# Shaping a minibinder against centromere protein M

The starting design is a 70-residue minibinder modelled against centromere protein M from Sarcopterygii.

Target sequence: MATVRPFDKMPMLNAAALLLVGTEESHREQLASAMLKEPKTFEVKIHMAQSLPLPYEREHLRPRFDMVVFLINLHSQLSLSTILASLTQLDVNFFLGKVCFVATGGGQVKHCMVDIATVKKLADTHLSTLLFSEFASEDDVTCTAQRLLQMLKICAGLVPGISALYLGSFMSSTLQTDQF

Starting binder: SPEYDEYERRMREAYERAKAAGLNPVLIWTYPPANEPALPGESEEERLRRLRRPRIWIDPNSPAARAAAQ

Predicted complex (target, then binder):
């Protein structure tokens, strides 16, 4: 039998699974912590990885992820190259509104090794949302966490009348089309 | 394996204890890189356990966590 099983045996009502992908452990931890601290009306399950693919072992026991977030450190070419390689390992259906890129370090332009235009084009090419967050301010991380929680709720089908397809079909920078 | 089943049982018990204590625990799953080699002397069971470890996260600033830490 599988080595590790989820504690939940049945599909969780009012729950969503998020996969955070990025080379920077500190950024994954800060964002996850901020998301978990936020008041919310649904359960959030956090999975983290440095890159894709995930290990083959017990693949059938993983939850179906509702959303994938790629964390790009603009100060690191390795971060970008790792994300580019990881994108080839992601099921194409995620790009119908279930992917978000979060770029960090843009406020320190002289330290950017990654062209911001490259990241904007990457997000556009993949019909995906792009957010900028410095992770240097608690307020900034909290704001990013709040936006991601809104998107995650939609991607998990927890918002009546709205689906992730709606987000992806418009290439929308808005997280909630009815609110904008 | 019996060792891995025991790990899962202990993790479930720790989660339930934290929940009963009002700490609002959350499980976080961290995956190592897919091509990470086995560590020297590592059994297959140890490797499988390493690849899929859940961990319990508790908000250190929550009132319940602060009370427990007093």
């Amino acid at each position: 039998m599988a080595t590790v099983r989820p504690f939940d045996k049945m599909p969780m009502l009012n729950a969503a699974a998020l996969l955070l992908v990025g080379t920077e452990e500190s950024h994954r931890e800060q964002l996850a912590s901020a998301m978990l601290k936020e008041p919310k009306t649904f359960e959030v399950k956090i999975h983290m990885a440095q890159s894709l693919p995930l290990p083959y072992e017990r693949e059938h026991l993983r939850p179906r992820f509702d959303m994938v977030v790629f964390l790009i450190n603009l100060h690191s070419q390795l971060s970008l190259s790792t994300i580019l390689a990881s994108l080839t390992q992601l099921d194409v259906n995620f790009f119908l509104g279930k992917v978000c890129f979060v770029a960090t370090g843009g406020g320190q332009v002289k330290h950017c090794m990654v062209d911001i235009a490259t990241v904007k084009k990457l997000a556009d090419t993949h019909l995906s949302t792009l957010l900028f967050s410095e992770f240097a301010s608690e307020d900034d991380v909290t704001c990013t966490a709040q936006r991601l929680l809104q998107m995650l709720k939609i991607c998990a089908g927890l918002v009546p009348g709205i689906s992730a397809l709606y987000l992806g079909s418009f290439m929308s920078s808005t997280l909630q089309t009815d609110q904008f | 394996s019996p060792e891995y089943d025991e790990y899962e049982r202990r993790m479930r018990e720790a989660y339930e204890r934290a929940k009963a204590a009002g700490l609002n625990p959350v499980l976080i799953w961290t995956y190592p890189p897919a091509n990470e080699p086995a560590l020297p002397g590592e059994s297959e069971e140890e490797r499988l356990r390493r690849l899929r470890r859940p961990r319990i996260w508790i908000d250190p600033n929550s009132p319940a966590a602060r009370a427990a830490a007093q």

All structures and binding effects described here are computed, not measured.

The binder lays its first strand alongside a target strand, with binder W29 and Y31 making backbone hydrogen bonds to target I46 and M48. On one side, binder V26, I28 and W57 gather around L36 on a target helix. On the other, the binder's second helix meets a target loop bearing P55 and E57. Salt bridges join binder R47 to target E57, and binder R55 to target E29.

Each variant is made from the template, the best design so far, and compared with it. Every swap is in the binder.

## 1. P25→S

Binder P25, in the loop before the first strand, makes no lasting contact with the target. Calculations indicate that serine here disfavors complex formation, so the template stays.

The variant cannot be placed reliably on the target. Contacts do not explain this, though proline's rigidity may help position the strand.

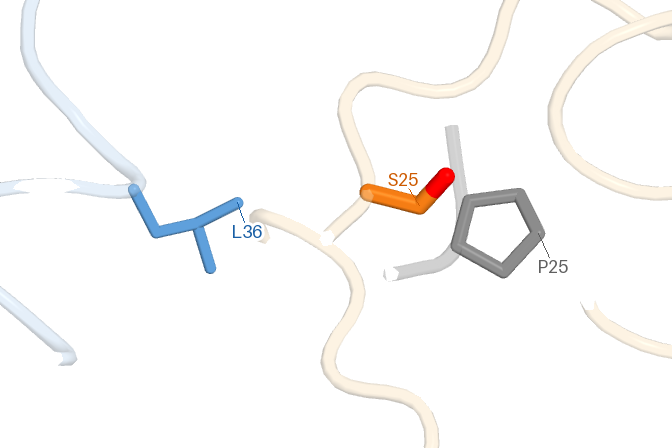
P25→S near target L36, with the old side chain gray, the new one orange and target residues blue. Here and below, any dashes link polar atoms that lie close in one sampled model; some don't hold up in repeat predictions, and the text doesn't count them.

## 2. W29→Y and P32→G

Binder W29 pairs with the target strand and rests against H47, while P32, in the following loop, touches target P55. Predicted binding improves, and both swaps enter the template.

Y29 keeps the same contacts, G32 only grazes P55, and binder Y31 loses touch with target R62. These changes do not account for the gain, and neither swap can be credited alone.

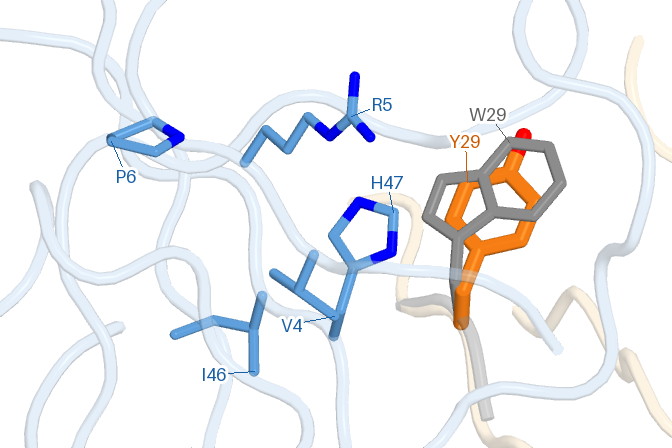
W29→Y beside target I46 and H47.

## 3. A34→K and R55→G

Binder A34, in a loop, sits against target P53 and P55; R55, on the second strand, forms the salt bridge with target E29. Versus the template, this variant is probably a far weaker binder.

No dependable pose emerges. Lysine may crowd the prolines, and glycine removes a charge pair, but this variant cannot separate the effects.

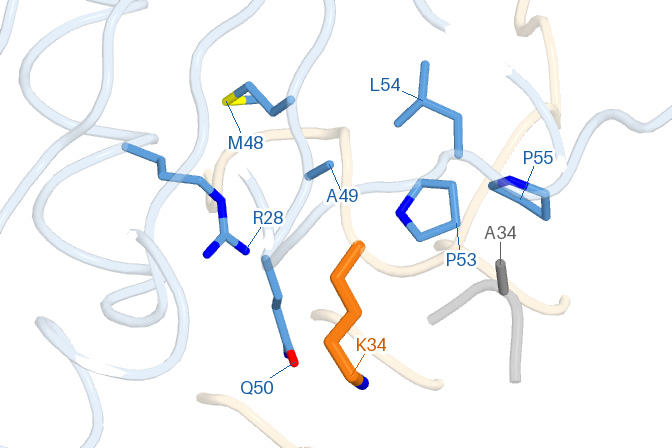
A34→K near target P53 and P55, with the variant laid onto the template's pose.

## 4. Y29→L and Y31→V

Both binder tyrosines belong to the paired strand and lie against target H47. Y31 also hydrogen-bonds to H47 and reaches target L54, P55 and Y56. The variant is predicted to be much weaker than the template.

It docks differently: L29 keeps its backbone bond to target I46 but loses that to M48, while V31 pairs with target V44 and touches L36. The aromatic rings may help hold the strands in register.

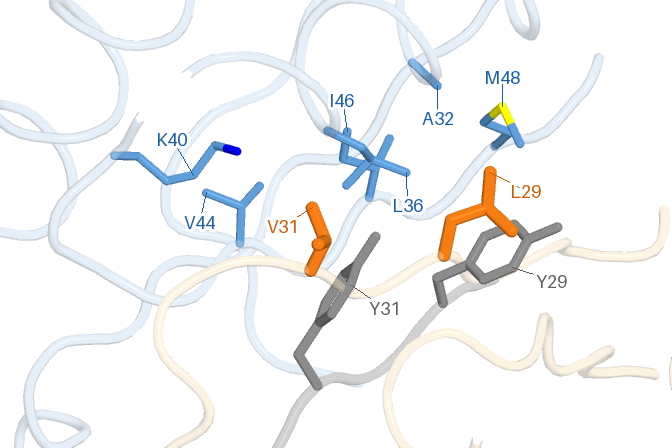
Y29→L and Y31→V near target L36, I46 and M48, with the old binder laid onto the new pose.

## 5. Y29→R and P33→D

Binder Y29 lies against target H47, and the loop residue P33 just brushes target Q50. The modelled grip on the target loosens greatly.

The complex has no well-defined arrangement. Replacing either ring with a charged, more flexible residue could be responsible.

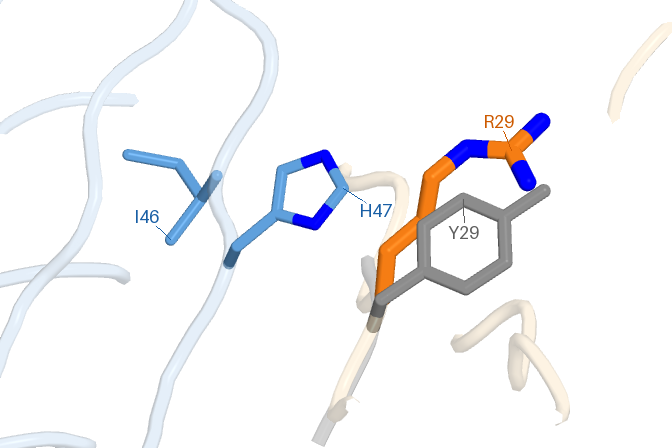
Y29→R beside target I46 and H47, with the variant laid onto the template's pose.

## 6. R55→G

The swap at binder R55, the partner of target E29, now comes alone. It is computed to hurt binding severely.

Again the binder finds no reliable placement. Glycine both removes the salt bridge and favors strands poorly, so either may matter. This swap is enough for a loss like that of variant 3, leaving the effect of A34→K unknown.

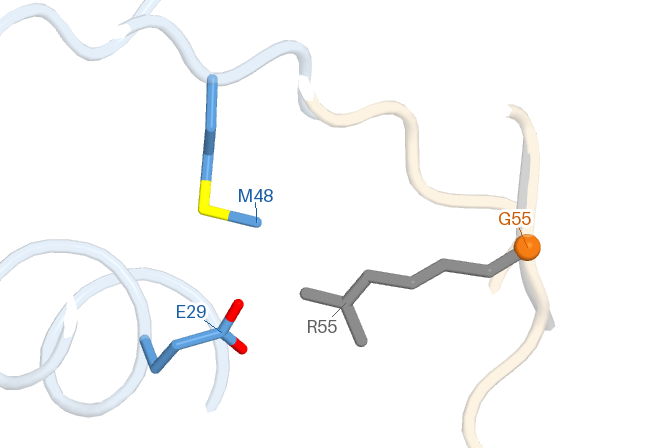
R55→G near target E29 and M48, with the variant laid onto the template's pose.

## 7. Y29→W and I56→P

Binder Y29 lies against target H47, whereas I56, on the second strand, has no persistent target contact. Calculations indicate that the pair is roughly neutral toward complex formation, and the template stays.

W29 preserves the strand pairing and the H47 contact, P56 stays out of the interface, and binder A34 picks up target L54. Either aromatic ring seems to serve at position 29.

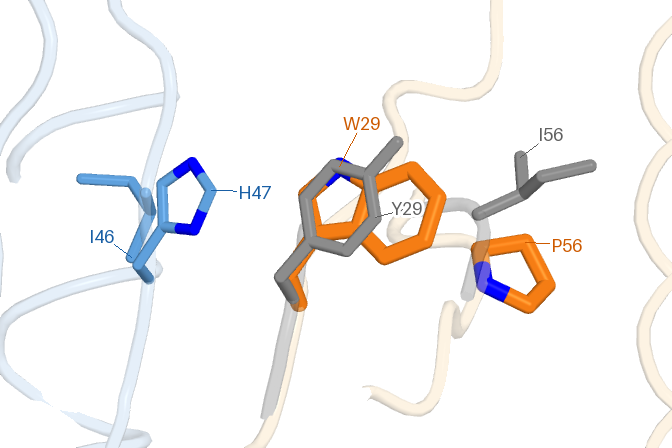
Y29→W and I56→P, with target I46 and H47.

## 8. G32→I

Binder G32 follows the paired strand and only skims target P55. With isoleucine, predicted binding deteriorates sharply.

The pose becomes uncertain, and so slight a contact does not explain why. Since both proline and glycine allow docking, this loop may need a bend that β-branched isoleucine adopts poorly.

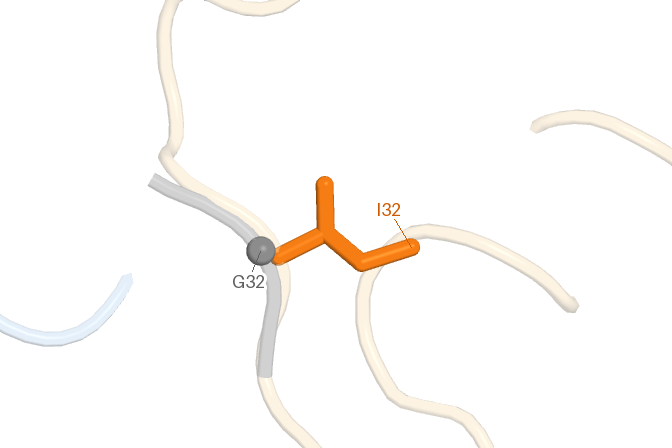
G32→I, with no target residue close enough to be drawn.

## 9. I28→P and I56→P

Binder I28, in the first strand, nestles against target L36 and I46; I56 has no regular partner on the target. This variant is probably far weaker than the template.

No convincing complex forms in the model. Because variant 7 tolerates P56, suspicion falls on P28, which could distort the strand and remove hydrophobic packing, though the prolines may act together.

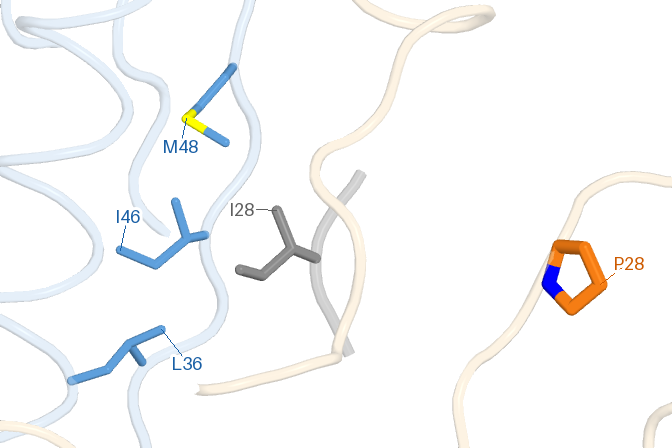
I28→P near target L36, I46 and M48, with the variant laid onto the template's pose.

## 10. T30→E and R52→H

Binder T30, in the first strand, lightly touches target M48, and R52, in the second, hydrogen-bonds to target Y56. The variant is predicted to be the stronger binder and becomes the template.

E30 rests against M48, although it brings its charge near target E29, and H52 lies against target R58. Elsewhere, binder D5 forms a salt bridge with R58, Y31 regains target R62, and W57 hydrogen-bonds to target S33. Removing a positive charge near R58 may help, but the credit cannot be divided.

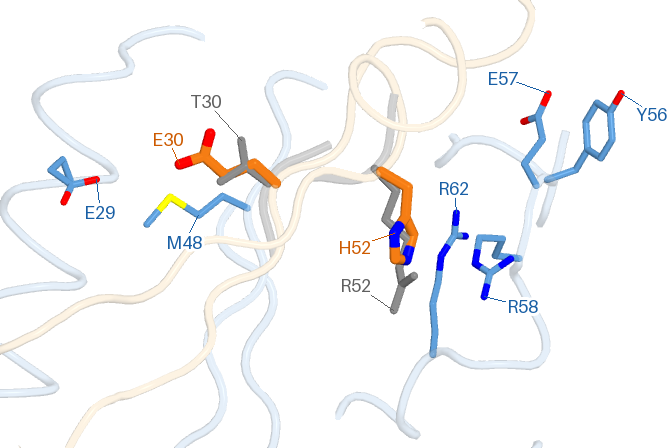
T30→E and R52→H among target E29, M48, Y56 and R58.

## 11. Y29→L and D59→A

Binder Y29 contacts target H47, and D59, in a loop, grazes target K37. The predicted grip loosens markedly.

L29 retains the backbone bonds and the H47 contact, but A59 makes no lasting contact and the pose shifts. The H52 contact with target R58 and the W57 bond to target S33 both disappear. Leucine at 29 again accompanies a displaced binder, although losing an acid near K37 could contribute.

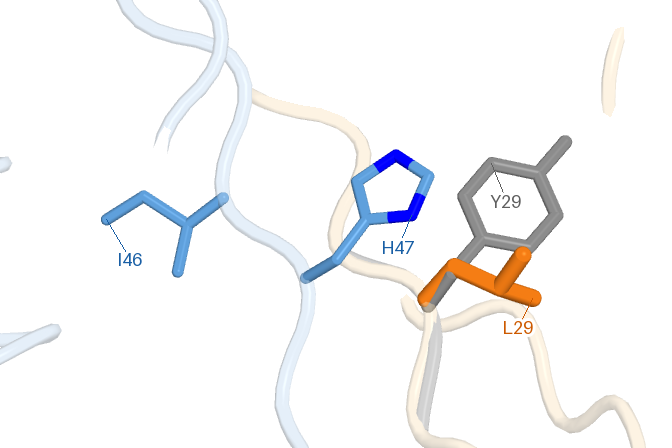
Y29→L beside target I46 and H47.

## 12. I28→V and W57→F

In this template, binder I28 touches target I46 and M48. W57, on the second strand, spans target S33, L36 and K37 and hydrogen-bonds to S33. Together the swaps are computed to hurt binding badly.

V28 reaches only I46, and F57 only L36. New contacts, a salt bridge from binder E30 to target R28 and binder Y31 against target A49, do not compensate. The smaller side chains probably underfill this patch.

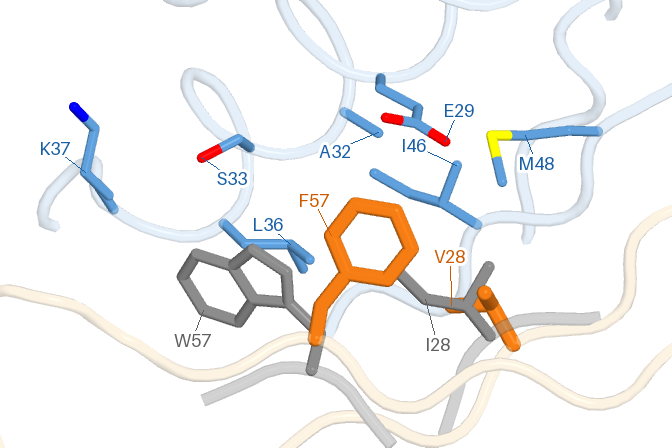
I28→V and W57→F near target S33, L36, K37, I46 and M48.

## 13. W57→Y

Binder W57, lying along the target helix, now changes alone. Calculations indicate that tyrosine disfavors complex formation.

Y57 still hydrogen-bonds to target S33 and touches L36, but no longer lies against S33 or K37. The hydrogen bond apparently is not enough, and tryptophan's broad ring seems to matter.

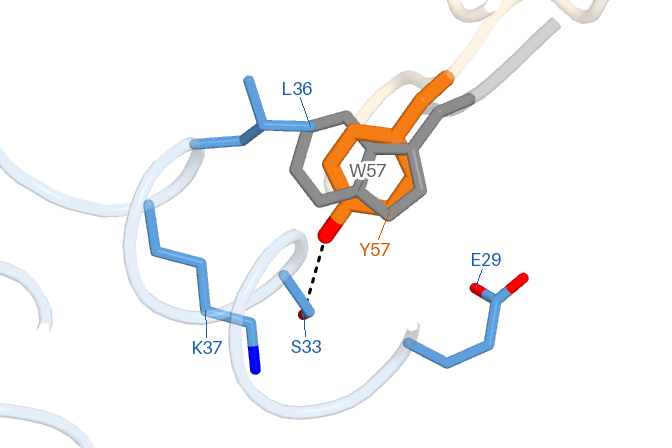
W57→Y against target S33, L36 and K37.

## 14. E8→N and Y31→T

Binder E8, on the first helix, forms a salt bridge with target R58. Y31 hydrogen-bonds to target H47 and contacts L54, P55 and R62. Predicted binding deteriorates steeply.

The variant has no trustworthy pose. Asparagine lacks the charge and threonine lacks tyrosine's reach, so either loss could be the cause.

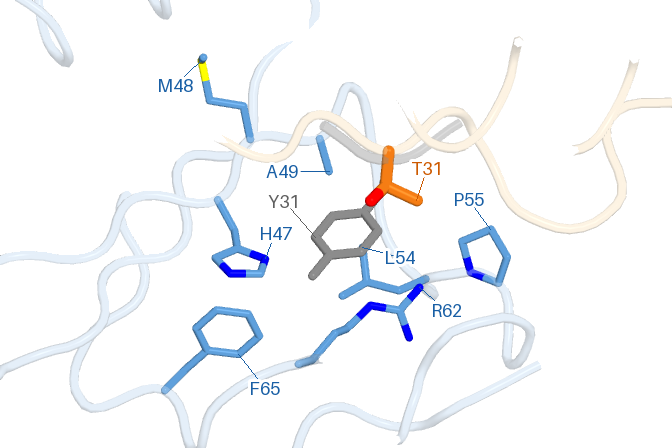
Y31→T near target H47, L54, P55 and R62.

## 15. N35→H

Binder N35, in a loop, rests against target M1. The histidine variant is probably about as good a binder as the template, which stays.

H35 only brushes target M1 and P53, suggesting a peripheral position that contributes little with either residue.

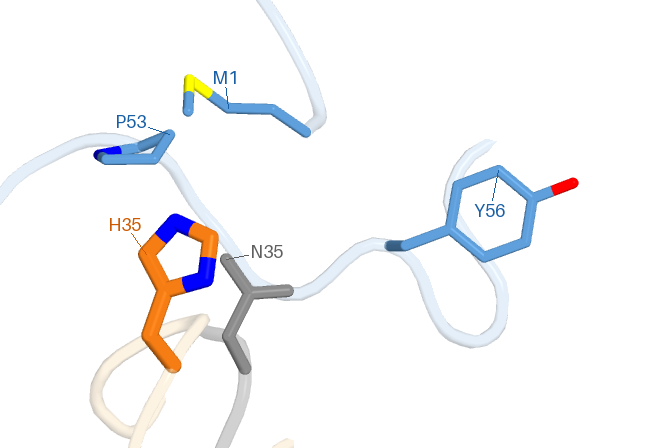
N35→H near target M1 and P53.

## 16. Y29→F

This swap removes only the hydroxyl from binder Y29, beside target H47. The variant is predicted to be neither clearly stronger nor weaker, so Y29 stays.

F29 keeps the backbone bonds and the H47 contact, and binder I28 touches target L36. The hydroxyl appears dispensable.

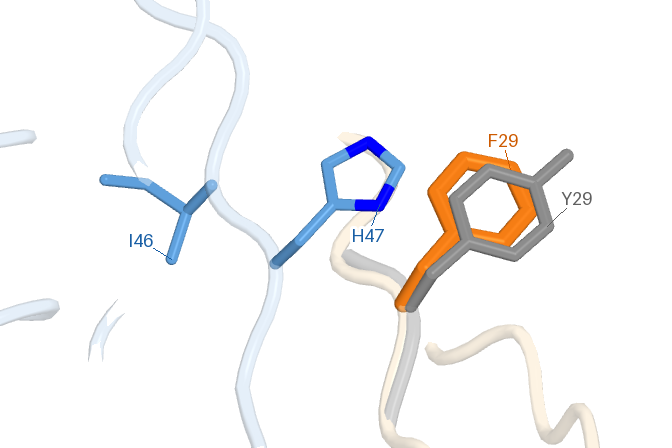
Y29→F beside target I46 and H47.

## 17. H52→I

Binder H52, on the second strand, lies against target R58. With isoleucine the modelled grip tightens, and the swap is kept.

I52 contacts both target E57 and R58, and binder I28 gains target L36. Isoleucine suits a strand and can cover the nonpolar stems of charged side chains, which may explain the gain.

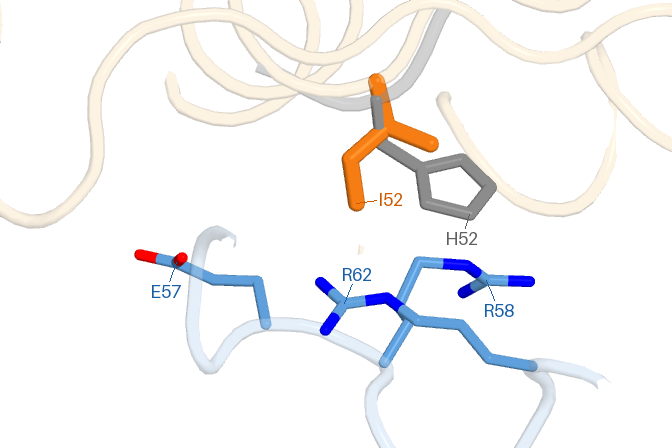
H52→I beside target E57, R58 and R62.

## What the target wants

Variant 17 is the best design, carrying W29→Y, T30→E, P32→G and, by way of histidine, R52→I. It is predicted to bind far better than the start, with a confidently modelled interface.

Final binder: SPEYDEYERRMREAYERAKAAGLNPVLIYEYGPANEPALPGESEEERLRRLIRPRIWIDPNSPAARAAAQ

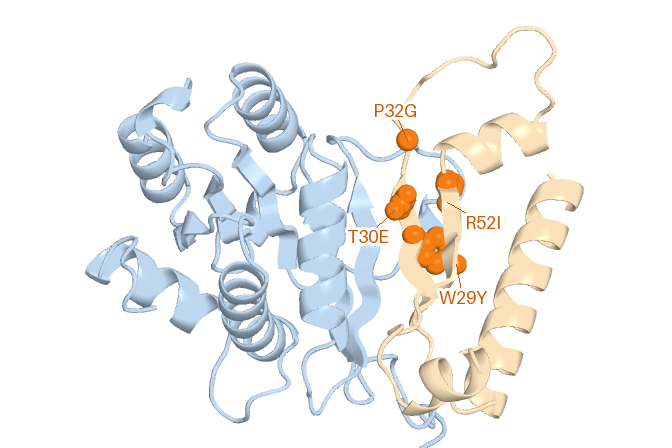
The final complex, with the target pale blue, the binder pale orange and side chains that differ from the start as orange spheres.

The predictions favor a binder strand paired with target I46 and M48 and carrying aromatic rings at 29 and 31. Tyrosine, phenylalanine and tryptophan all appear to serve at 29. Tyrosine at 31 links target H47 to L54, P55 and R62, although it is never changed alone.

Around target L36, they favor hydrophobic bulk, with isoleucine at binder 28 and especially tryptophan at 57. Binder R55 opposite target E29 is worth preserving. Target R58 is met by the acidic binder residues D5 and E8 and by nonpolar I52, while binder R47 pairs with target E57. Binder E30 is accepted despite nearby target E25 and E29, but its own benefit is unproven.

The predictions argue against serine at binder 25, isoleucine at 32, glycine at 55 and a smaller ring at 57. On the less direct evidence of paired swaps, they also discourage proline or valine at 28 and nonaromatic residues at 29 and 31.